# Fitting a minibinder to the strand edge of an AAA+ ATPase domain

An exposed β-strand edge poses two chemical problems at once. Its backbone amides and carbonyls need hydrogen-bonding partners in the proper register, while the side chains around it need a surface complementary in shape and charge. The target here, an ORC1/DEAH AAA+ ATPase domain-containing protein from Actinomycetes, presented such an edge beside helices bearing both nonpolar and charged residues. All structures and outcomes described here were predicted by computation, not measured experimentally.

Target sequence: MCRVQFRARPTPRDIRHTLFDALGVAGVPPLRPIEFDQTLKTVLSERFRVLVCDEAQWMSRECFEYWRHLWDDRRTDIAIVFVGGGDCYHVLSREPMLSSRVYVWQEFRRMTPEQVLRVIPAFHPVWDHTDPDVLSFADAHAGHGNFRSWAKLTAHTVRALQRLDRDRIDREVLGSVFAKMSGRSG

Starting 69-residue minibinder: DDERIVLILTDPDDEDDEENLVILIFSQNKETDELKVDMYVYDGGEIESLTFTSKPKTVKEFLKLILGQ

Folding the sequences together gives this model.
Amino acid sequence: MCRVQFRARPTPRDIRHTLFDALGVAGVPPLRPIEFDQTLKTVLSERFRVLVCDEAQWMSRECFEYWRHLWDDRRTDIAIVFVGGGDCYHVLSREPMLSSRVYVWQEFRRMTPEQVLRVIPAFHPVWDHTDPDVLSFADAHAGHGNFRSWAKLTAHTVRALQRLDRDRIDREVLGSVFAKMSGRSG
Amino acid sequence: DDERIVLILTDPDDEDDEENLVILIFSQNKETDELKVDMYVYDGGEIESLTFTSKPKTVKEFLKLILGQ
Repeated sequence: MCRVQFRARPTPRDIRHTLFDALGVAGVPPLRPIEFDQTLKTVLSERFRVLVCDEAQWMSRECFEYWRHLWDDRRTDIAIVFVGGGDCYHVLSREPMLSSRVYVWQEFRRMTPEQVLRVIPAFHPVWDHTDPDVLSFADAHAGHGNFRSWAKLTAHTVRALQRLDRDRIDREVLGSVFAKMSGRSG
Repeated sequence: DDERIVLILTDPDDEDDEENLVILIFSQNKETDELKVDMYVYDGGEIESLTFTSKPKTVKEFLKLILGQ
């Protein structure tokens, strides 16, 4: 995952240079835009990457056209996430070429304890055979009705089951997960 | 071959949500009808990731289940 950030009204040239630096491309940036783009596309073809474009509300139509150029290329394997404060959603929704793109912006409100018991097992199969009281225990200690917290908890729980060679989630497994999430350095 | 749908989950009550994202990338396998999900969770500069097969076969049904609709 590669995060890029812009503070001023950027140009496509600014996007090229910021990507070059964020991707850690070796050498000096090519002087010609065509060569620059080929270099970036080669790097973006090496593996799947999520590019997070921060402060997207400052971008012009020309910049959005450039991002489209990168992800429409046959070689690149990327997903682009546009993020920003304030009116970011309204800016993005007014761009016709982006509104036809495949992404969905969704807010998650905090879940009630009843919703946790319904939603979390539907979310990921690791919870399929977990007693409701174990789910409630996890919610009280880590989830707190917050889907982002539960998504993180889910990822750690999957890894903990593999590491411990366990196939069931109980309070002991969750205790190990909480220790890794709350107090570990690094 | 396969189209990707990106879902970005934000917390409307979190004023620092630009650093705290859940990104779900859905890939539909047209031969098996399986919906693959690549999940990325941002948490204080760390990225947690997990790949899994969705129980629902479509993104729309997935959203209905997790949103309680």

The binder's first strand paired with target residues V102 to F108, while its other three strands and its helix covered the neighbouring surfaces. Each variant was made from, and compared with, the best design so far, called the reference.

## 1. E18→G and K64→E

E18→G with K64→E left the prediction essentially unchanged, and the starting design remained the reference. Glycine removed a carboxylate lying near the target's acidic D54 and E55, while binder position 64 made no stable contact in either form. Relieving that apparent repulsion brought no evident benefit in this pairing.

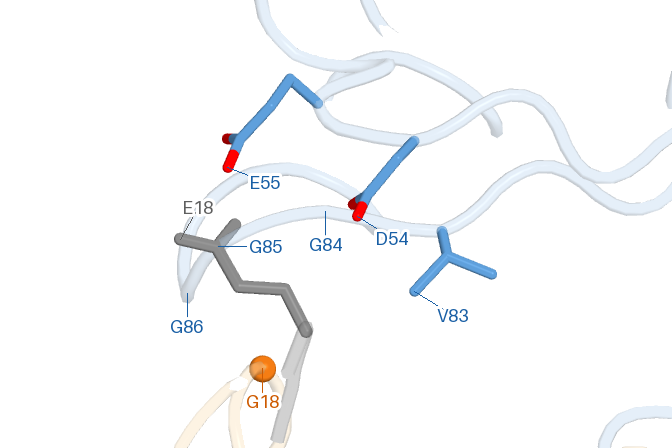
E18→G, with the old side chain in gray, the new residue in orange and target residues, including D54 and E55, in blue. Here and below, any dashes link polar atoms that lie close in one sampled model; the text goes by what most predictions agree on, which may be fewer bonds.

## 2. P12→V and Y42→L

P12→V and Y42→L produced a predicted gain and were carried forward. In the loop after the first strand, valine kept proline's contact with target E107 and added R109. It also has the backbone NH that proline lacks, which may suit the end of a paired strand. On the third strand, leucine gave up tyrosine's packing against target M1 and only grazed R3 and R148. Neither substitution was tested alone.

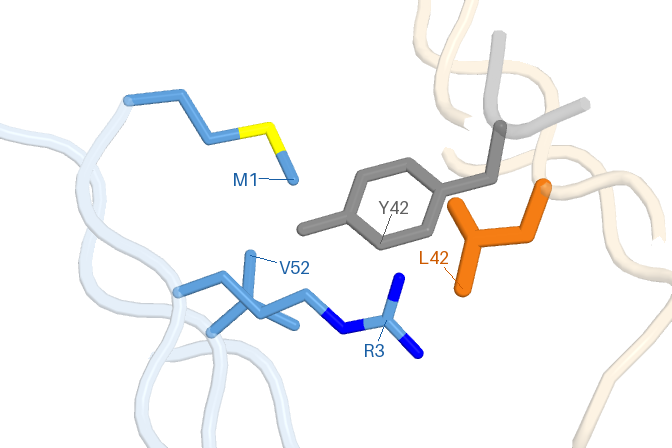
Y42→L beside target M1, R3 and V52.

## 3. I8→V, F52→W and L63→Y

The variant combining I8→V, F52→W and L63→Y was superior by the score and became the reference. Binder V8 preserved the strand pairing and contact with target W105, although it lost V81 and Y103. On the fourth strand, the larger indole of W52 reached beyond target F123 and H124 to P125 and hydrogen-bonded to the F123 backbone. In the helix, Y63 hydrogen-bonded to target Q106, where leucine had made no lasting contact. Either aromatic residue could have contributed.

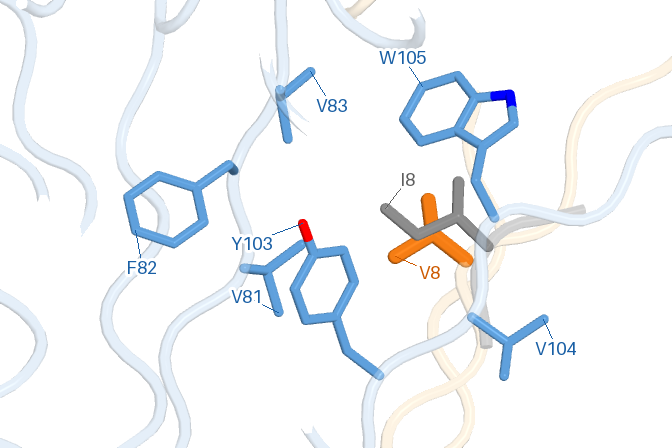
I8→V among target V81, Y103, V104 and W105.

## 4. D1→M, E19→K, L21→A and S27→T

With D1→M, E19→K, L21→A and S27→T, the design was more likely to bind, by the model, and all four were kept. Binder positions 1 and 27 stayed clear of the target, K19 brushed target R3, and A21 traded packing against target V83 for a marginal contact with R148. Binder D43 gained a salt bridge to that arginine, but backbone hydrogen bonds were lost elsewhere. These contacts did not clearly explain the improvement.

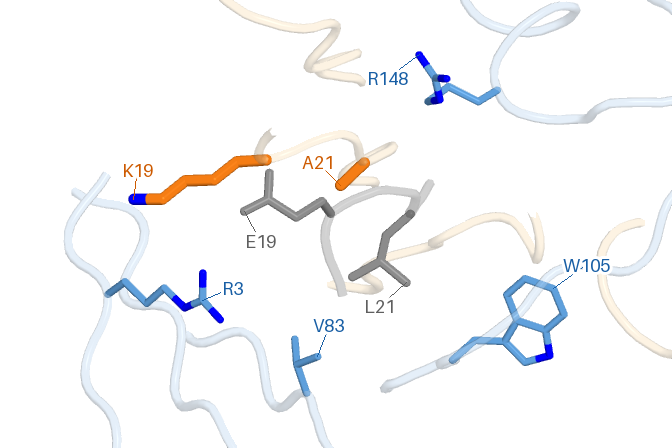
E19→K and L21→A near target R3, V83, W105 and R148.

## 5. A21→R, Y63→I and I66→Y

A21→R, Y63→I and I66→Y caused a large predicted loss and were discarded. Binder R21 lay against target V83, and position 63 made no persistent contact in either structure. Binder I66 had occupied a nonpolar patch formed by target V119, A122, F123 and F147; tyrosine exchanged A122 for F108. Its bulk and hydroxyl may have suited the patch poorly, though its effect was not isolated.

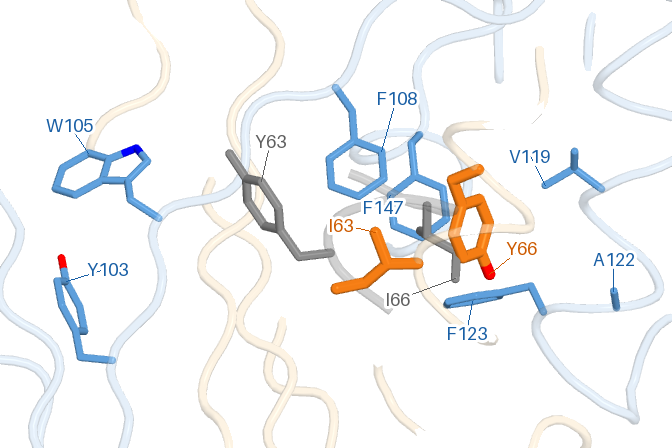
I66→Y and Y63→I with target F108, V119, A122, F123 and F147.

## 6. R4→Q and L50→T

Together, R4→Q and L50→T were expected to hurt, so the reference stood. At the start of the first strand, neutral glutamine lost arginine's salt bridge to target D77 and most of its contact with F48. On the fourth strand, L50 had touched target H124, T154, A155 and V158, whereas the shorter, more polar threonine reached only A155. Both losses were plausible causes.

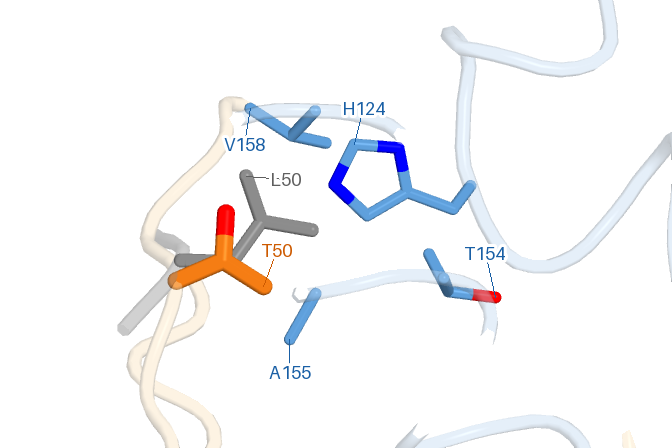
L50→T facing target H124, T154, A155 and V158.

## 7. N20→D and A21→E

The second-strand pair N20→D and A21→E proved inferior by the score and was not retained. Binder D20 added a backbone hydrogen bond to target R148, and E21 formed a salt bridge with target R3. However, binder D43 lost its bridge to target R148, and binder V22 left target F147. The new polar interactions may have come at the expense of existing contacts.

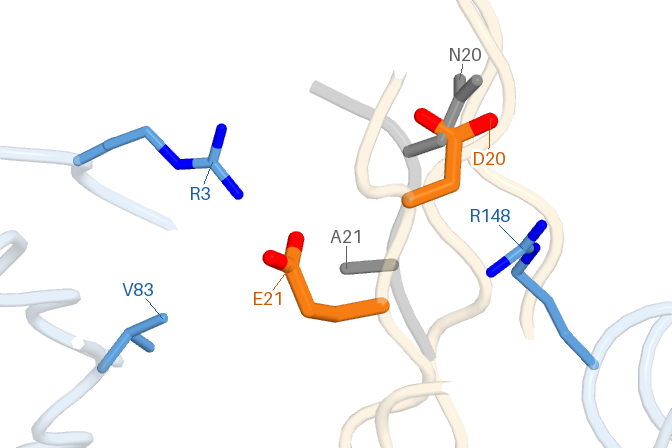
N20→D and A21→E near target R3, V83 and R148.

## 8. K55→F and I66→L

K55→F with I66→L gave a predicted gain, establishing a new reference. The binder's loop residue K55 had engaged target P121, A122 and D128, but phenylalanine found no regular partner. Binder L66 retained target V119 and F147 while releasing A122 and F123. Elsewhere, binder F62 reached target V119, and binder V12 recovered a backbone hydrogen bond to target F108. Since both substituted positions lost contacts, the benefit may have been indirect.

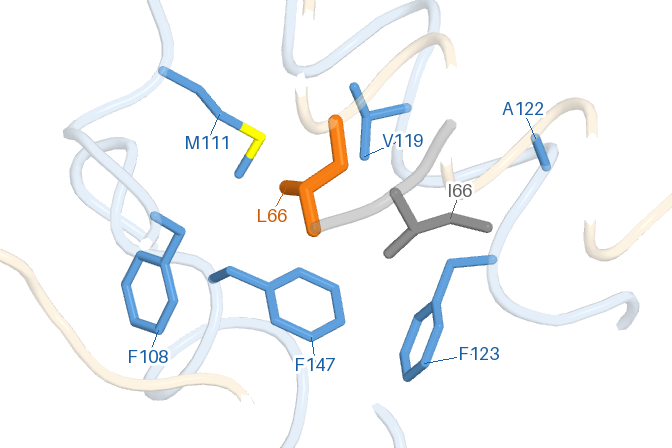
I66→L amid target F108, V119, A122, F123 and F147.

## 9. R4→K, I5→M and Y40→V

R4→K, I5→M and Y40→V made the design far less likely to bind, by the model, and were dropped. Lysine preserved the salt bridge to target D77 but lost F48, against which arginine's flat guanidinium may fit better. Binder M5 still met target V102, and binder V40 still met target M1 and V50. Farther away, binder E48 separated from target H156. These modest changes only partly explained so large a loss.

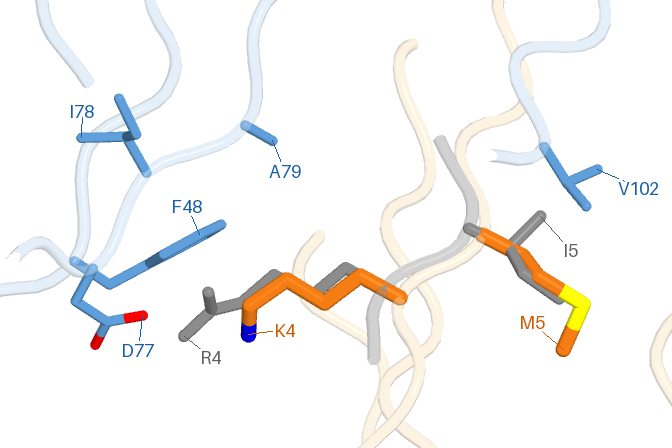
R4→K and I5→M beside target F48, D77 and V102.

## 10. I5→M and L65→A

I5→M with L65→A was about level by the score, leaving the reference in place. Binder residue 5 shifted from target V102 to V104, and alanine in the helix maintained leucine's contacts with target R118 and V119. This tolerance suggested that methionine had not been the main liability in variant 9.

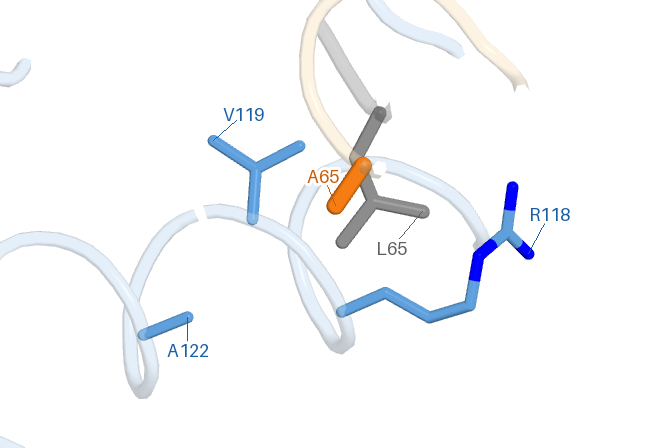
L65→A next to target R118, V119 and A122.

## 11. L42→M, F62→L and Y63→Q

L42→M, F62→L and Y63→Q were expected to hurt severely, and none was adopted. Binder M42 gained packing against target R3 and V52, but the helix lost contacts. Its F62 had spanned target V119, A122, F123 and F147, of which leucine held only F123, and Q63 lost tyrosine's hydrogen bond to target Q106. Poorer coverage of the nonpolar patch was a likely contributor.

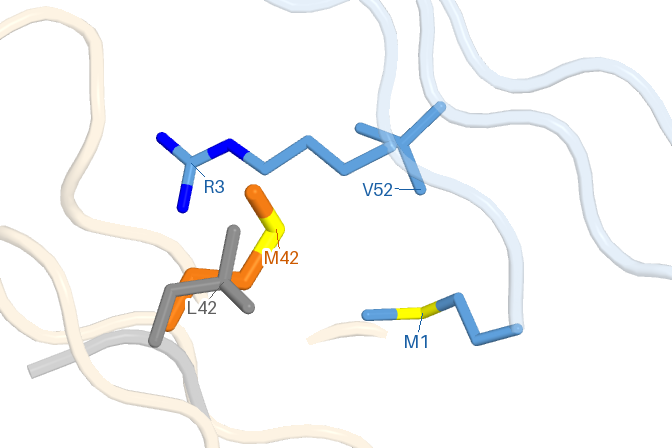
L42→M with target M1, R3 and V52.

## 12. E18→Y, F62→I and L67→M

Combining E18→Y, F62→I and L67→M gave a design far inferior by the score, which was set aside. Tyrosine removed the like charge near target E55 but only skimmed the surface, and binder M67 kept leucine's contact with target Q106. Binder I62 lost target V119 and F147, as leucine had, again suggesting that a smaller aliphatic group could not replace the ring.

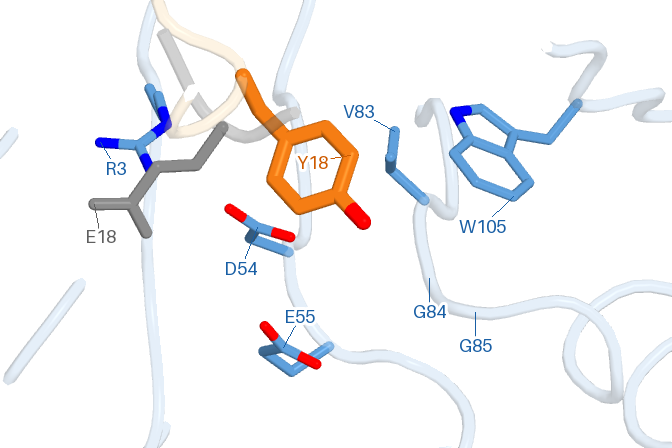
E18→Y near target R3, D54, E55 and V83.

## 13. D14→N, E18→D, L65→V and L67→F

D14→N, E18→D, L65→V and L67→F brought a steep predicted loss and were rejected. Neutralising binder D14 removed its salt bridge to target R148, although binder D11 formed one instead, and D18 remained near target E55. In the helix, V65 exchanged target R118 for A122, and F67 added target F108. The unaltered binder F62 lost target V119, A122 and F147, so its neighbours may have disturbed its seating.

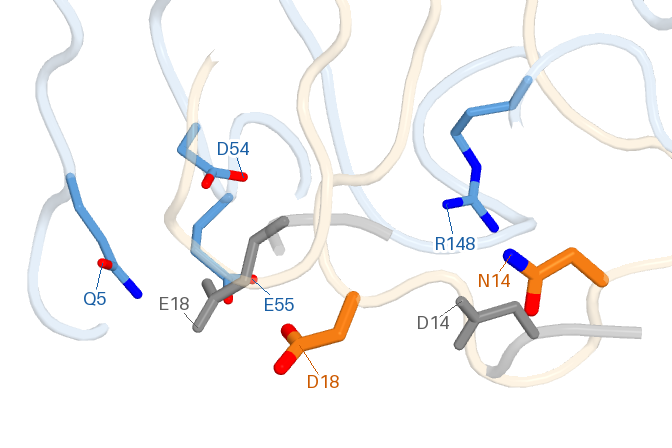
E18→D and D14→N with target D54, E55 and R148.

## 14. W52→F and L66→I

After the reversions W52→F and L66→I, the design was much less likely to bind, by the model, and the reference was retained. The smaller ring no longer reached target P125, and β-branched isoleucine kept target F147 but lost V119. Binder V6 also lost its backbone pairing with target V102. The result supported the W52 and L66 combination without distinguishing their contributions.

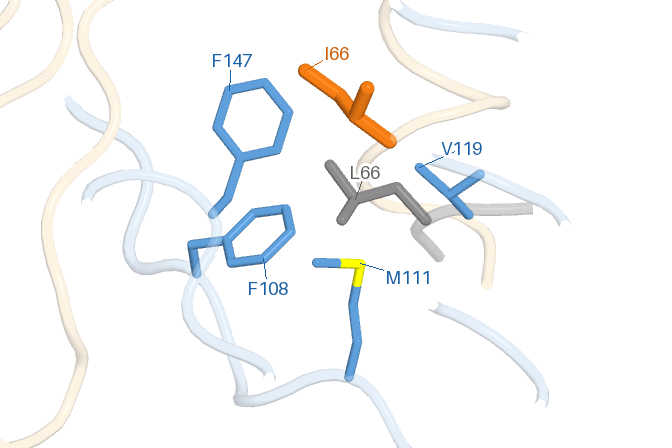
L66→I among target F108, M111, V119 and F147.

## 15. D14→W, V22→L and Y63→W

D14→W, V22→L and Y63→W amounted to a predicted loss and went no further. Binder W14 replaced the salt bridge to target R148 with packing against R110 and N146. Binder L22 kept target F147 and A151 but also lost R148, while binder W63 moved from target Q106 to V104. The added bulk apparently did not repay the lost polar interactions.

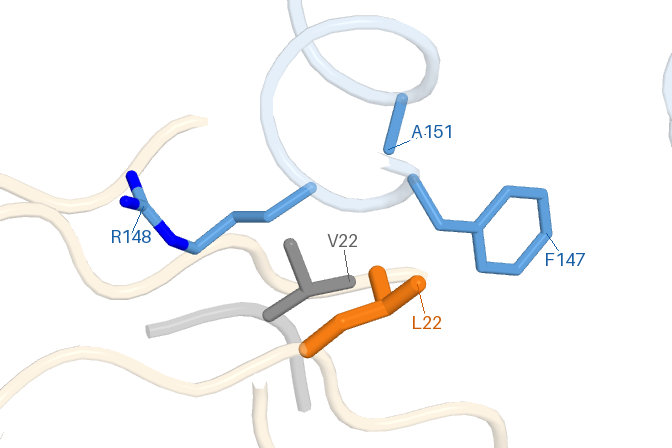
V22→L against target F147, R148 and A151.

## 16. V8→Q, V12→P and W52→F

The set V8→Q, V12→P and W52→F was markedly inferior by the score and was not kept. Glutamine maintained the strand pairing but placed a polar amide against target V81 and W105. Proline, unable to donate a backbone hydrogen bond, lost target F108 and R109. Binder F52 touched target H124 and P125 but missed F123. Any of these changes could have contributed.

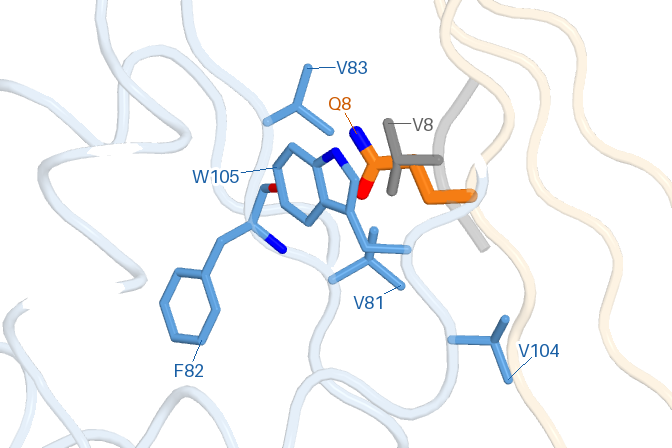
V8→Q beside target V81, V83, V104 and W105.

## 17. I5→L and L50→I

I5→L and L50→I were expected neither to help nor to hurt, and the reference stayed. Binder L5 left target V102 and scarcely reached V104. Binder I50 lost target H124 but still covered T154, A155 and V158, suggesting that a nonpolar side chain of leucine's size sufficed there.

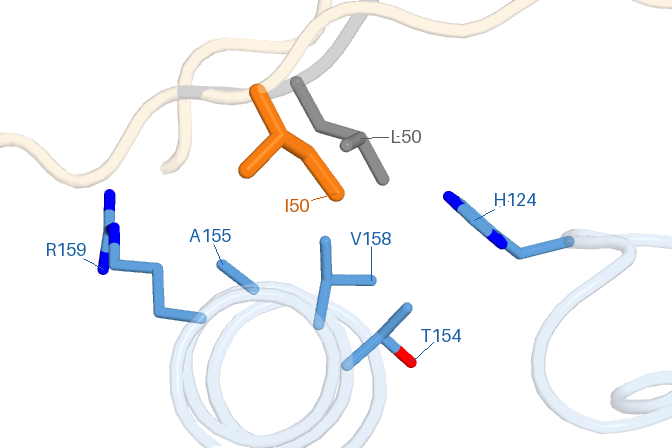
L50→I facing target H124, T154, A155 and V158.

## 18. R4→M, E18→Q, L50→E and Q69→M

R4→M, E18→Q, L50→E and Q69→M left the design less likely to bind, by the model, and were not adopted. Binder M4 met target A79 in place of F48 and D77. Binder E50 hydrogen-bonded to target H124 but brought a charge beside nonpolar A155 and V158, probably at a desolvation cost. Binder Q18 shed the like charge near target E55, and neither it nor M69 held a contact.

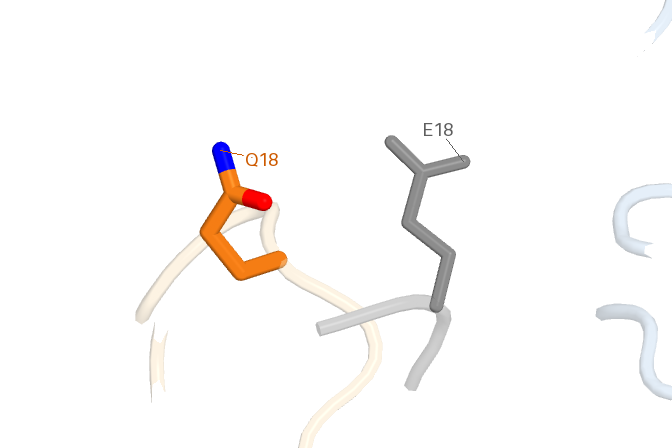
E18→Q, with the old binder overlaid on the new pose and no target residue near enough to draw.

## The best design and what the predictions favored

Variant 8 was the best design overall, far superior to the start by the score and with a confidently predicted interface. It carried D1→M, I8→V, P12→V, E19→K, L21→A, S27→T, Y42→L, F52→W, K55→F, L63→Y and I66→L.

Final sequence: MDERIVLVLTDVDDEDDEKNAVILIFTQNKETDELKVDMYVLDGGEIESLTWTSFPKTVKEFYKLLLGQ

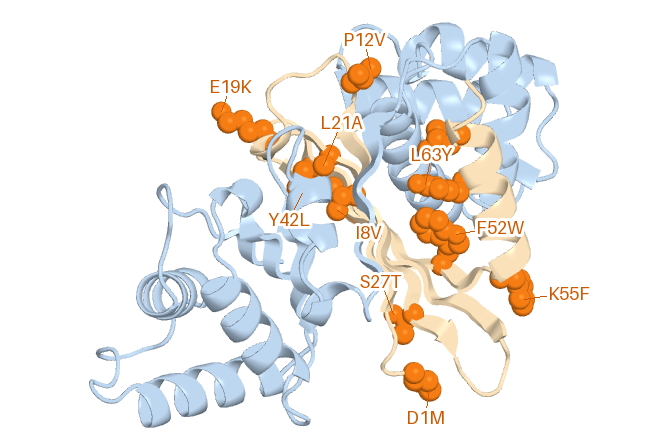
The final complex, with the target in pale blue, the binder in pale orange and side chains differing from the start as orange spheres.

Because substitutions came in groups, preferences at single positions remained inferences. The predictions favored a first strand paired along target V102 to F108, with a small nonpolar residue at binder position 8, valine at 12, and arginine at 4 to engage both target F48 and D77. Against the target's helices, they favored tryptophan at binder position 52, phenylalanine at 62, leucine at 66, and leucine or isoleucine at 50. Around this core, binder Y63 hydrogen-bonded to target Q106, and the binder's acidic D14, D43 and E48 met the target's basic R148, K152 and R159.

Binder positions 5 and 65 tolerated some change, and removing the charge at 18 showed no advantage. The predictions disfavored combinations that put proline at 12, polar groups at 8 or 50, smaller side chains at 52 or 62, or tyrosine at 66, as well as those that gave up arginine at 4.